Side chain swaps in a minibinder against a bacterial DUF3303 protein

The target is a DUF3303 domain-containing protein from bacteria.

Target sequence: MLYMVIEYFNAGAAAAIHRRDRGRQLPPGLEYVDSWVDLNYFRCFQLMRTDDPSLFDTWIQAWCDLGHFEIIPVRTSAEAAQHIADQL

Starting binder: GEEEVEVVEVGNLLIEKTKNRIVIYSNSAKGAENRADFVLKNYKKINPYQFRSKLKGLETYLKYSKSERAKKKVEKAIEALAERGEELLEEEQ

Backbone model:
């Protein structure tokens, strides 16, 4: 399943970006897809995939000193359209 | 009804669960101090997105964490945000 992970930086983006340049430290089963930093450099939108959302707890232990995280299950726009069409 | 909120502590994490999302904060005193330090240093310059996010994170730690170490600094940061909130309201006028 896809999850949009929104990272809210404690002290701005610089420390998080520098730590990520050294590697994302993902546990097995948690996949990074892509990410975008907002133009205020205040938060990052990070698309991830896993079948086991408890892996977010494992991953965030290493990163929670830099900010806090909001994890939202999502569908692609195509998947959402198909889901809505199936209910009509 | 209203959004139901469950908050649990798991290791160094405060995990806030709702029907639609999971929000994860550091429950460590260091993480809370980092959040508070940023606010105390920068509150006069933060934008409305930062204001809402920083306030939420500080209030969650203050309300739900069992650790007392960082709470005094978190309270000071919330007070600084109250001053910033008044400035943001004036900007709307």
């Amino acid at each position: 399943m896809l999850y949009m992970v929104i990272e809210y930086f404690n002290a701005g983006a610089a420390a998080a970006i520098h730590r990520r340049d050294r590697g994302r430290q993902l546990p097995p089963g948690l996949e990074y897809v892509d990410s975008w930093v907002d133009l205020n450099y205040f938060r990052c939108f990070q698309l991830m995939r896993t079948d086991d959302p408890s892996l977010f707890d494992t991953w965030i232990q290493a990163w929670c000193d830099l900010g806090h995280f909001e994890i939202i299950p999502v569908r692609t726009s195509a998947e959402a359209a198909q889901h809505i069409a199936d209910q009509l | 009804g209203e959004e139901e909120v469950e908050v649990v502590e798991v290791g160094n994490l405060l995990i806030e669960k709702t029907k639609n999302r999971i929000v994860i904060y550091s429950n460590s005193a260091k993480g809370a101090e980092n959040r508070a330090d940023f606010v105390l240093k920068n509150y006069k310059k933060i934008n409305p997105y930062q204001f809402r996010s920083k306030l939420k994170g500080l209030e969650t730690y203050l309300k739900y964490s069992k650790s007392e170490r960082a709470k005094k600094k978190v309270e000071k940061a919330i007070e600084a945000l109250a001053e910033r909130g008044e400035e943001l309201l004036e900007e709307e006028q």

Everything said here about structures and binding comes from prediction, and none of it was measured in a lab.

The first design made two swaps in the binder, V10K and Q50E, and its predicted hold on the target was tighter. On the first strand, V10 had only grazed the target's Q61, whereas lysine lay against the target's D57 and formed a salt bridge. Position 50, in the second helix, rested on the target's F42 before and after. The new charge pair was the likelier source of the gain, though neither swap was tested alone. This design became the incumbent.

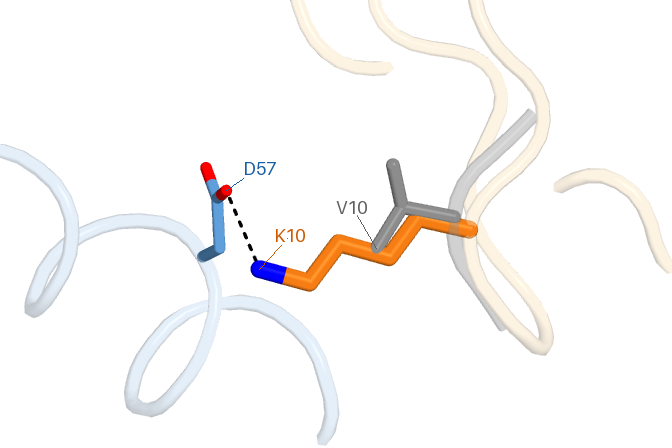
V10K near the target's D57, with the old side chain in gray, the new one in orange and target residues in blue. Here and below, any dashes link polar atoms that lie close in one sampled model; the discussion ignores those that don't recur across predictions.

With K10Y and L13Q in place, predicted binding fell. Tyrosine gave up the salt bridge and hardly reached the target. On the second strand, L13 had nestled among the target's D57, I60, Q61 and C64; glutamine hydrogen-bonded to the D57 backbone but stayed packed only against C64. Either loss could have mattered, and both swaps were dropped.

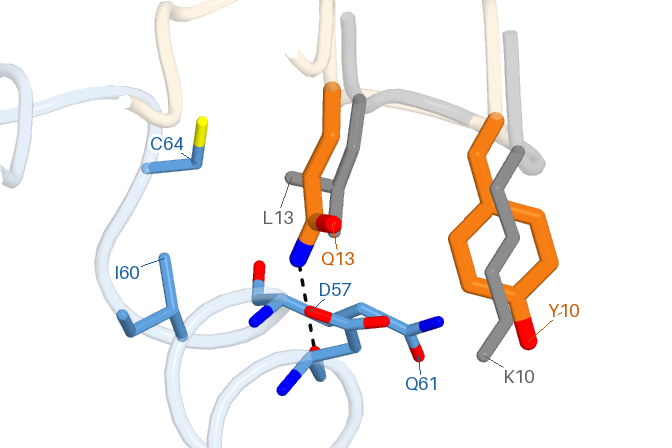
L13Q and K10Y with the target's D57, I60, Q61 and C64.

The I24L and S53R variant's predicted affinity decreased sharply, and the model could not place it on the target with confidence. I24, on the third strand, had sat against the target's I60 and I71 and made a backbone hydrogen bond to F69. S53, in the second helix, had touched the target's Y8. A reshaped hydrophobic side chain or a bulky arginine might have spoiled the fit, but there were no contacts to check.

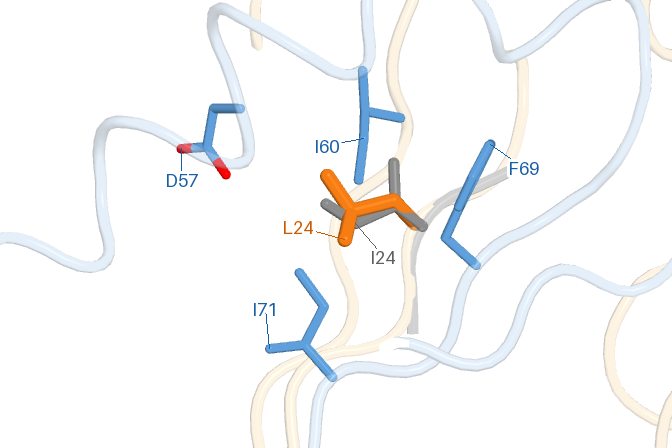
I24L with the target's D57, I60, F69 and I71.

With Y49F, the binder was expected to bind about as tightly. Both rings leaned on the target's F42 from the second helix, suggesting that the hydroxyl added little in this design. The incumbent kept its tyrosine.

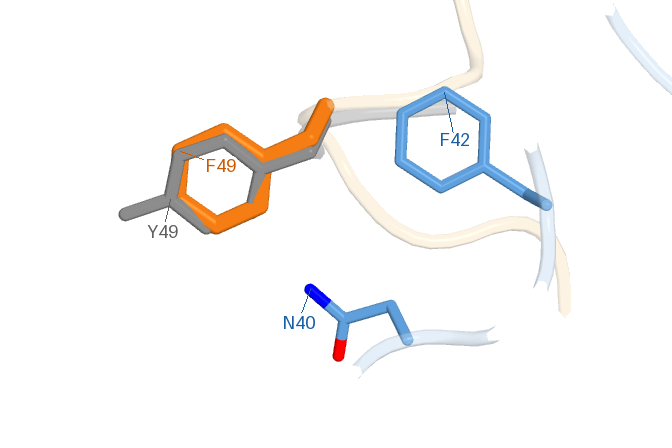
Y49F with the target's N40 and F42.

Next came I24V with E50K, and the predicted hold was far looser, again without a reliable binding pose. Valine shortened the side chain that had met the target's I60 and I71, while lysine reversed the charge beside its F42. The blame could not be divided, and neither swap was kept.

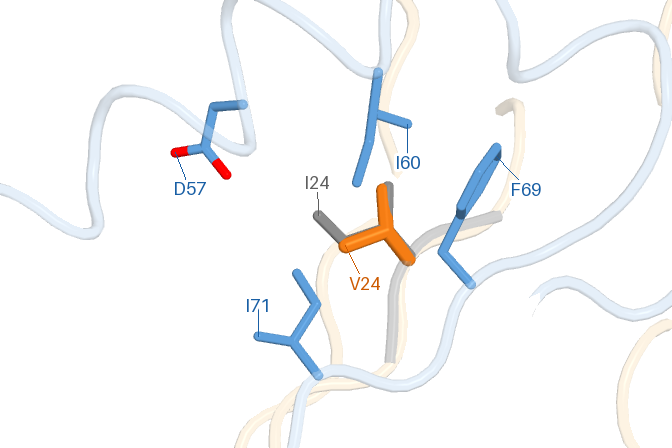
I24V with the target's D57, I60, F69 and I71.

With K54H in the second helix, predicted binding rose. The lysine had hydrogen-bonded to the backbone of the target's F9 and N10, which histidine merely brushed. Elsewhere, the binder's S26, G31 and R35 gained hydrogen bonds to the target's C64, N10 and Y8 respectively, while some packing was lost. Perhaps the shorter side chain let the neighboring helix settle in. The incumbent took on H54.

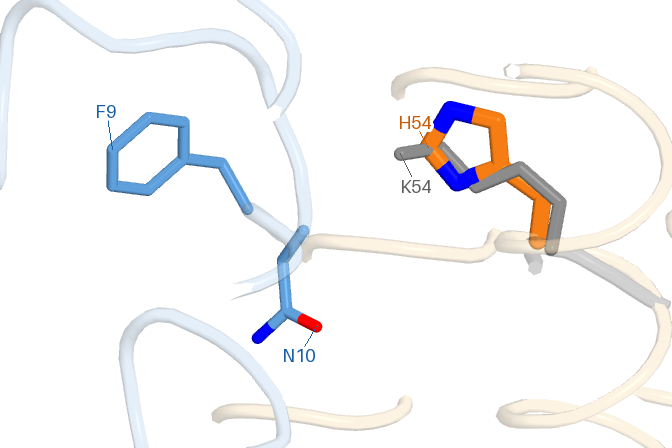
K54H with the target's F9 and N10.

The G31A variant's modelled affinity increased. In the first helix, glycine's backbone hydrogen bond to the target's N10 gave way to alanine packing against its D65. The binder's R35 also reached the target's F9 backbone, although hydrogen bonds from binder positions 10 and 26 disappeared. Alanine suits a helix better than glycine and may have steadied it while filling a small gap. The swap was carried forward.

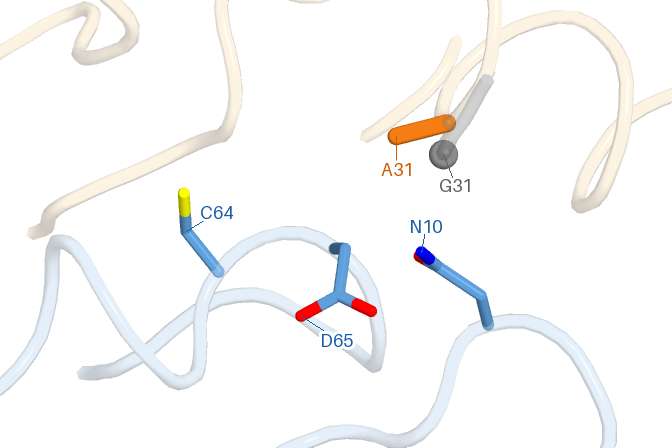
G31A with the target's N10, C64 and D65.

With L13H, the binder was expected to bind much less tightly. Histidine still met the target's Q61 and C64 but lost D57 and I60, and the binder's I24 also came away from D57. As with the earlier glutamine, a polar side chain seemed a poor substitute for leucine against this partly greasy helix face. L13 stayed.

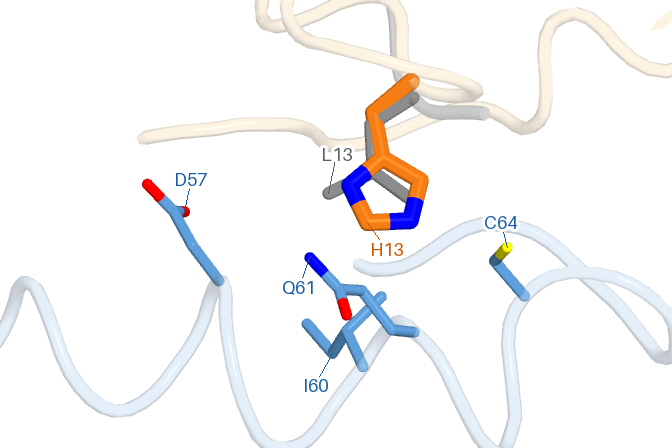
L13H with the target's D57, I60, Q61 and C64.

Swapping in F38L and S53N made the predicted hold far looser. In the first helix, leucine kept phenylalanine's contact with the target's A11 and added N10. Asparagine left the target's Y8 and F42, where serine had fitted, for H68. The binder's R35 also lost its bonds to the target backbone. Losing a ring or crowding a small site could each have hurt, and both swaps were discarded.

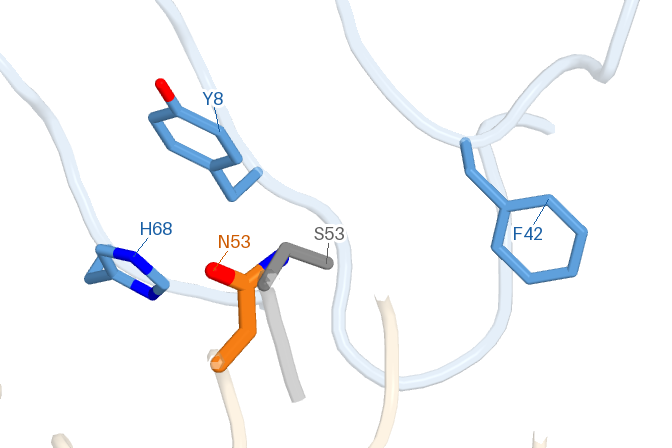
S53N with the target's Y8, F42 and H68.

With N34Y and F38L in place, computed binding fell. Position 34, also in the first helix, remained on the fringe, with tyrosine just skimming the target's A11. Leucine again touched the target's N10 and A11, while the binder's A31 and R35 lost contacts. The recurrence cast suspicion on F38L without isolating it, and the incumbent stood.

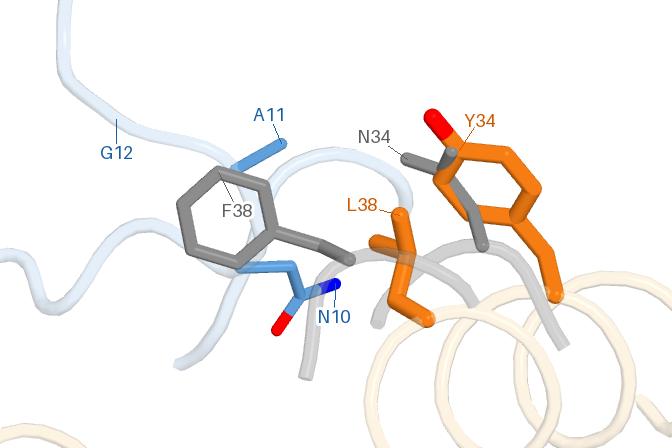
F38L and N34Y with the target's N10, A11 and G12.

The R21N variant's predicted affinity was roughly maintained. From the third strand, arginine had lain over the target's E70 and I72 and formed a salt bridge with E70. Asparagine scarcely reached either, though the binder's I22 gained packing on the target's I71. The salt bridge looked dispensable, but with no gain the swap was not adopted.

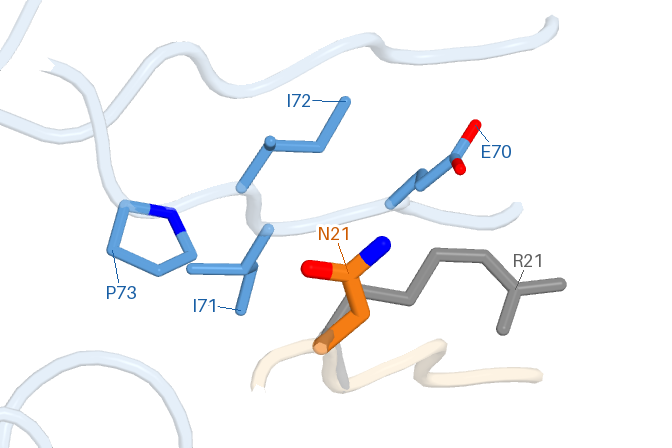
R21N with the target's E70, I71, I72 and P73.

With I22Y and S26M, both on the third strand, the binder was expected to bind far less tightly. Tyrosine kept the backbone hydrogen bond to the target's I71, packed against it and added a bond to the target's P53 backbone. Methionine touched the target's C64 as serine had. Yet the binder's I24, A31 and R35 all lost contacts, so the extra bulk may have shifted the whole binder. Neither swap survived.

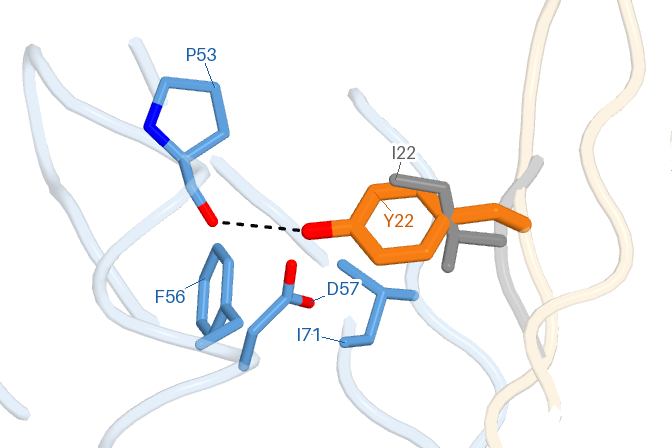
I22Y with the target's P53, F56, D57 and I71.

The swap R35F left the predicted hold about the same. Arginine had hydrogen-bonded to the target's Y8 and F9 backbone and to N10 and H68. Phenylalanine simply packed on N10 and H68, while the binder's F38 moved from the target's A11 to N10 and F42. Packing apparently made up for the bonds, so their loss in other designs need not explain those declines. The incumbent retained R35.

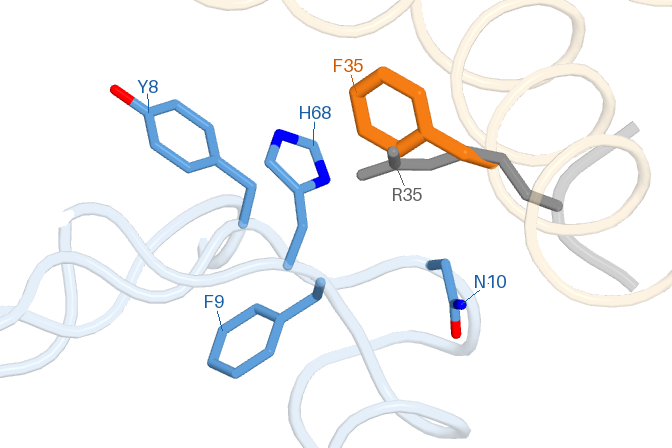
R35F with the target's Y8, F9, N10 and H68.

With I24V and F38E in place, predicted binding fell steeply. Valine held on to the target's I60 and the F69 backbone but no longer reached D57 or I71. Glutamate put a charge against the target's N10 and A11, where a hydrophobic ring had met A11. Both swaps plausibly weakened nonpolar packing, and both were dropped.

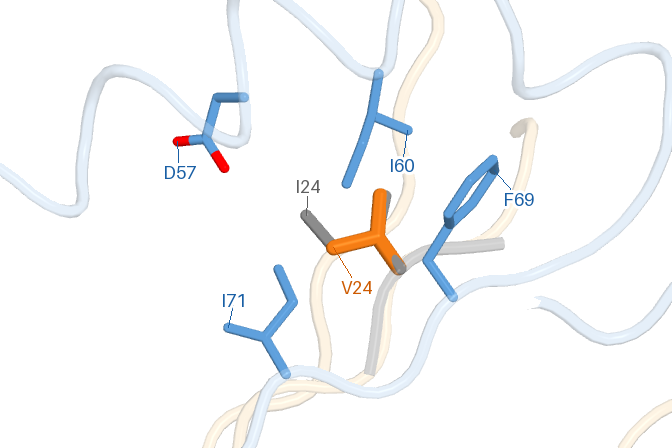
I24V with the target's D57, I60, F69 and I71.

The R21V and A31L variant's computed affinity decreased greatly. Valine kept the target's I72 but lost E70. Leucine touched the target's D65 as alanine had, while the binder's I24 and R35 lost contacts. Since asparagine had been tolerated at position 21, crowding at 31 was the likelier cause, though unproven. The incumbent was unchanged.

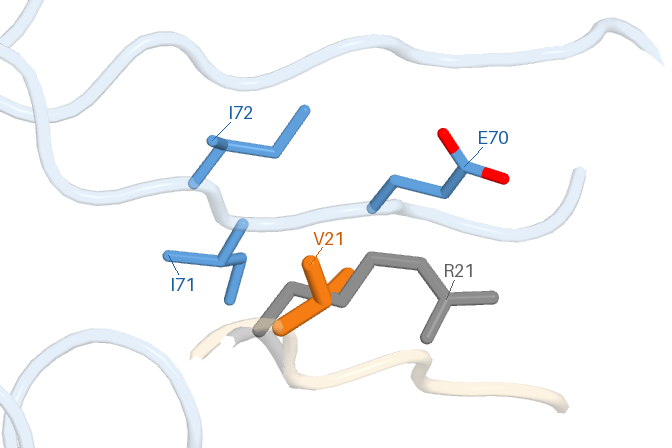
R21V with the target's E70, I71 and I72.

With R21K and K56E, the binder was expected to bind more tightly. Lysine preserved arginine's packing and its salt bridge to the target's E70. In the second helix, K56 had made no lasting contact, whereas glutamate hydrogen-bonded to the target's H68. The binder's Y49 also gained a hydrogen bond to the target's R43. The new contacts hinted at K56E, but the swaps were tested together, and both joined the incumbent.

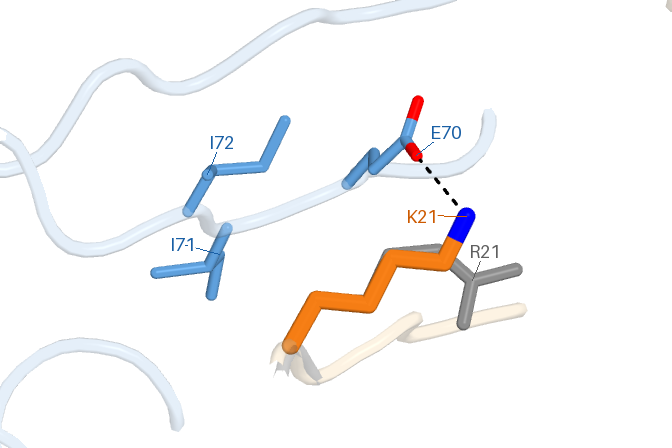
R21K with the target's E70, I71 and I72.

After K21L, the predicted hold was neither clearly tighter nor looser. Leucine covered the target's E70 and I72 without a salt bridge, the binder's I15 picked up the target's D57, and the binder's E56 sat near the like-charged E70. Once more, position 21 did not seem to need a charge. Lysine stayed.

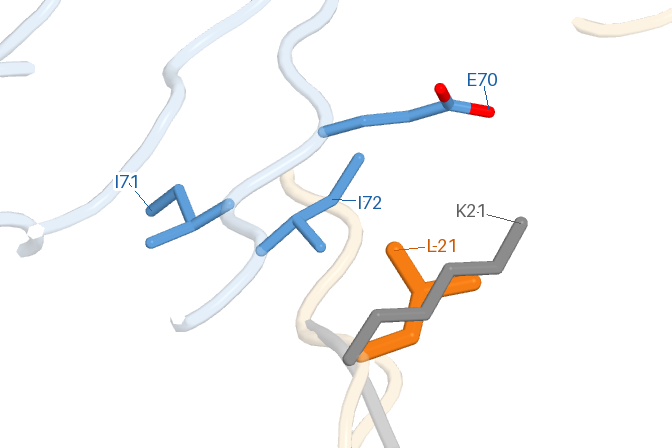
K21L with the target's E70, I71 and I72.

With S26W in place, modelled binding fell a long way. Tryptophan extended past the target's C64 to D65, while the binder's A31 lost D65 and its R35 lost the bonds to the target backbone. New packing on the target's F42 did not compensate. The large ring probably wedged the first helix out of position, in keeping with the earlier methionine design, and serine was retained.

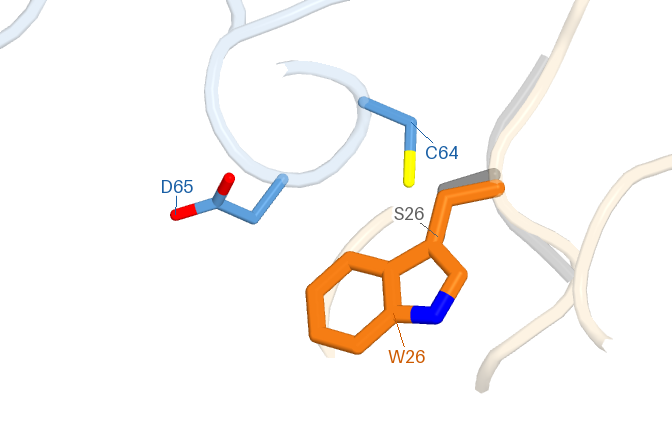
S26W with the target's C64 and D65.

The F38Q variant's predicted affinity decreased markedly. Glutamine still touched the target's A11, so the local contacts alone did not explain the drop. Farther off, the binder's A31, R35 and Y49 lost interactions, while its N12 gained the target's Q61. Together with the leucine and glutamate designs, this suggested that the aromatic ring helped seat the helix or support the binder's own fold. The swap was not kept.

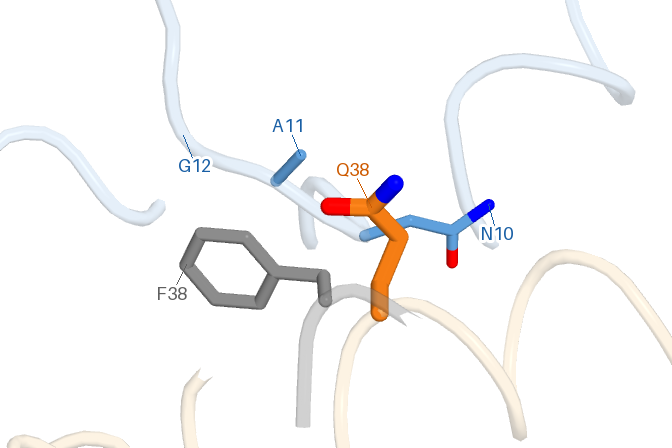
F38Q with the target's N10, A11 and G12.

The best design overall was the one that introduced R21K and K56E, on top of V10K, Q50E, K54H and G31A. It had a confidently modelled interface and was predicted to bind far better than the starting binder.

Final binder: GEEEVEVVEKGNLLIEKTKNKIVIYSNSAKAAENRADFVLKNYKKINPYEFRSHLEGLETYLKYSKSERAKKKVEKAIEALAERGEELLEEEQ

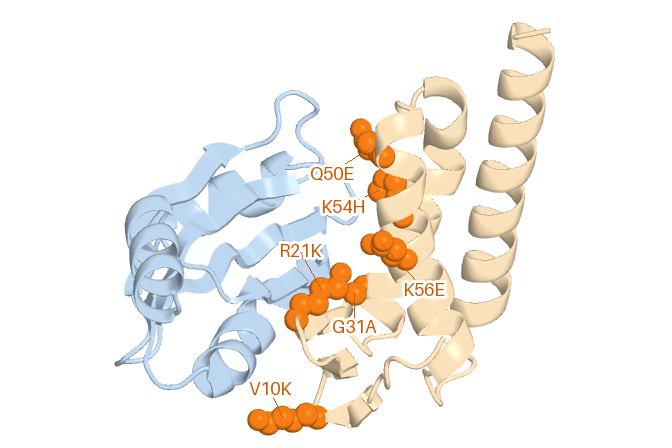
The whole final complex, with the target in pale blue, the binder in pale orange and side chains that differ from the start as orange spheres.

For this target, the predictions favor a binder strand paired with the target's F69 and I71 through the backbone of binder positions 24 and 22, backed by hydrophobic side chains. They favor leucine at 13 against the target's helix, phenylalanine at 38 by its A11, and isoleucine at 24 against its I60 and I71, although 24 was never changed alone. Small residues appear to suit the close approaches: serine at 26 by the target's C64, alanine at 31 by D65 and, less certainly, serine at 53 by Y8 and F42.

Around that core, the predictions favor histidine over lysine at binder position 54. Lysine at 10 facing the target's D57 and glutamate at 56 facing its H68 each arrived in an improved pair of swaps. There is latitude at 21, at 35 (arginine or phenylalanine) and at 49 (tyrosine or phenylalanine). The things to avoid are polar replacements at 13 or 38, bulk at 26 and probably at 31 and 53, and trimming or reshaping I24.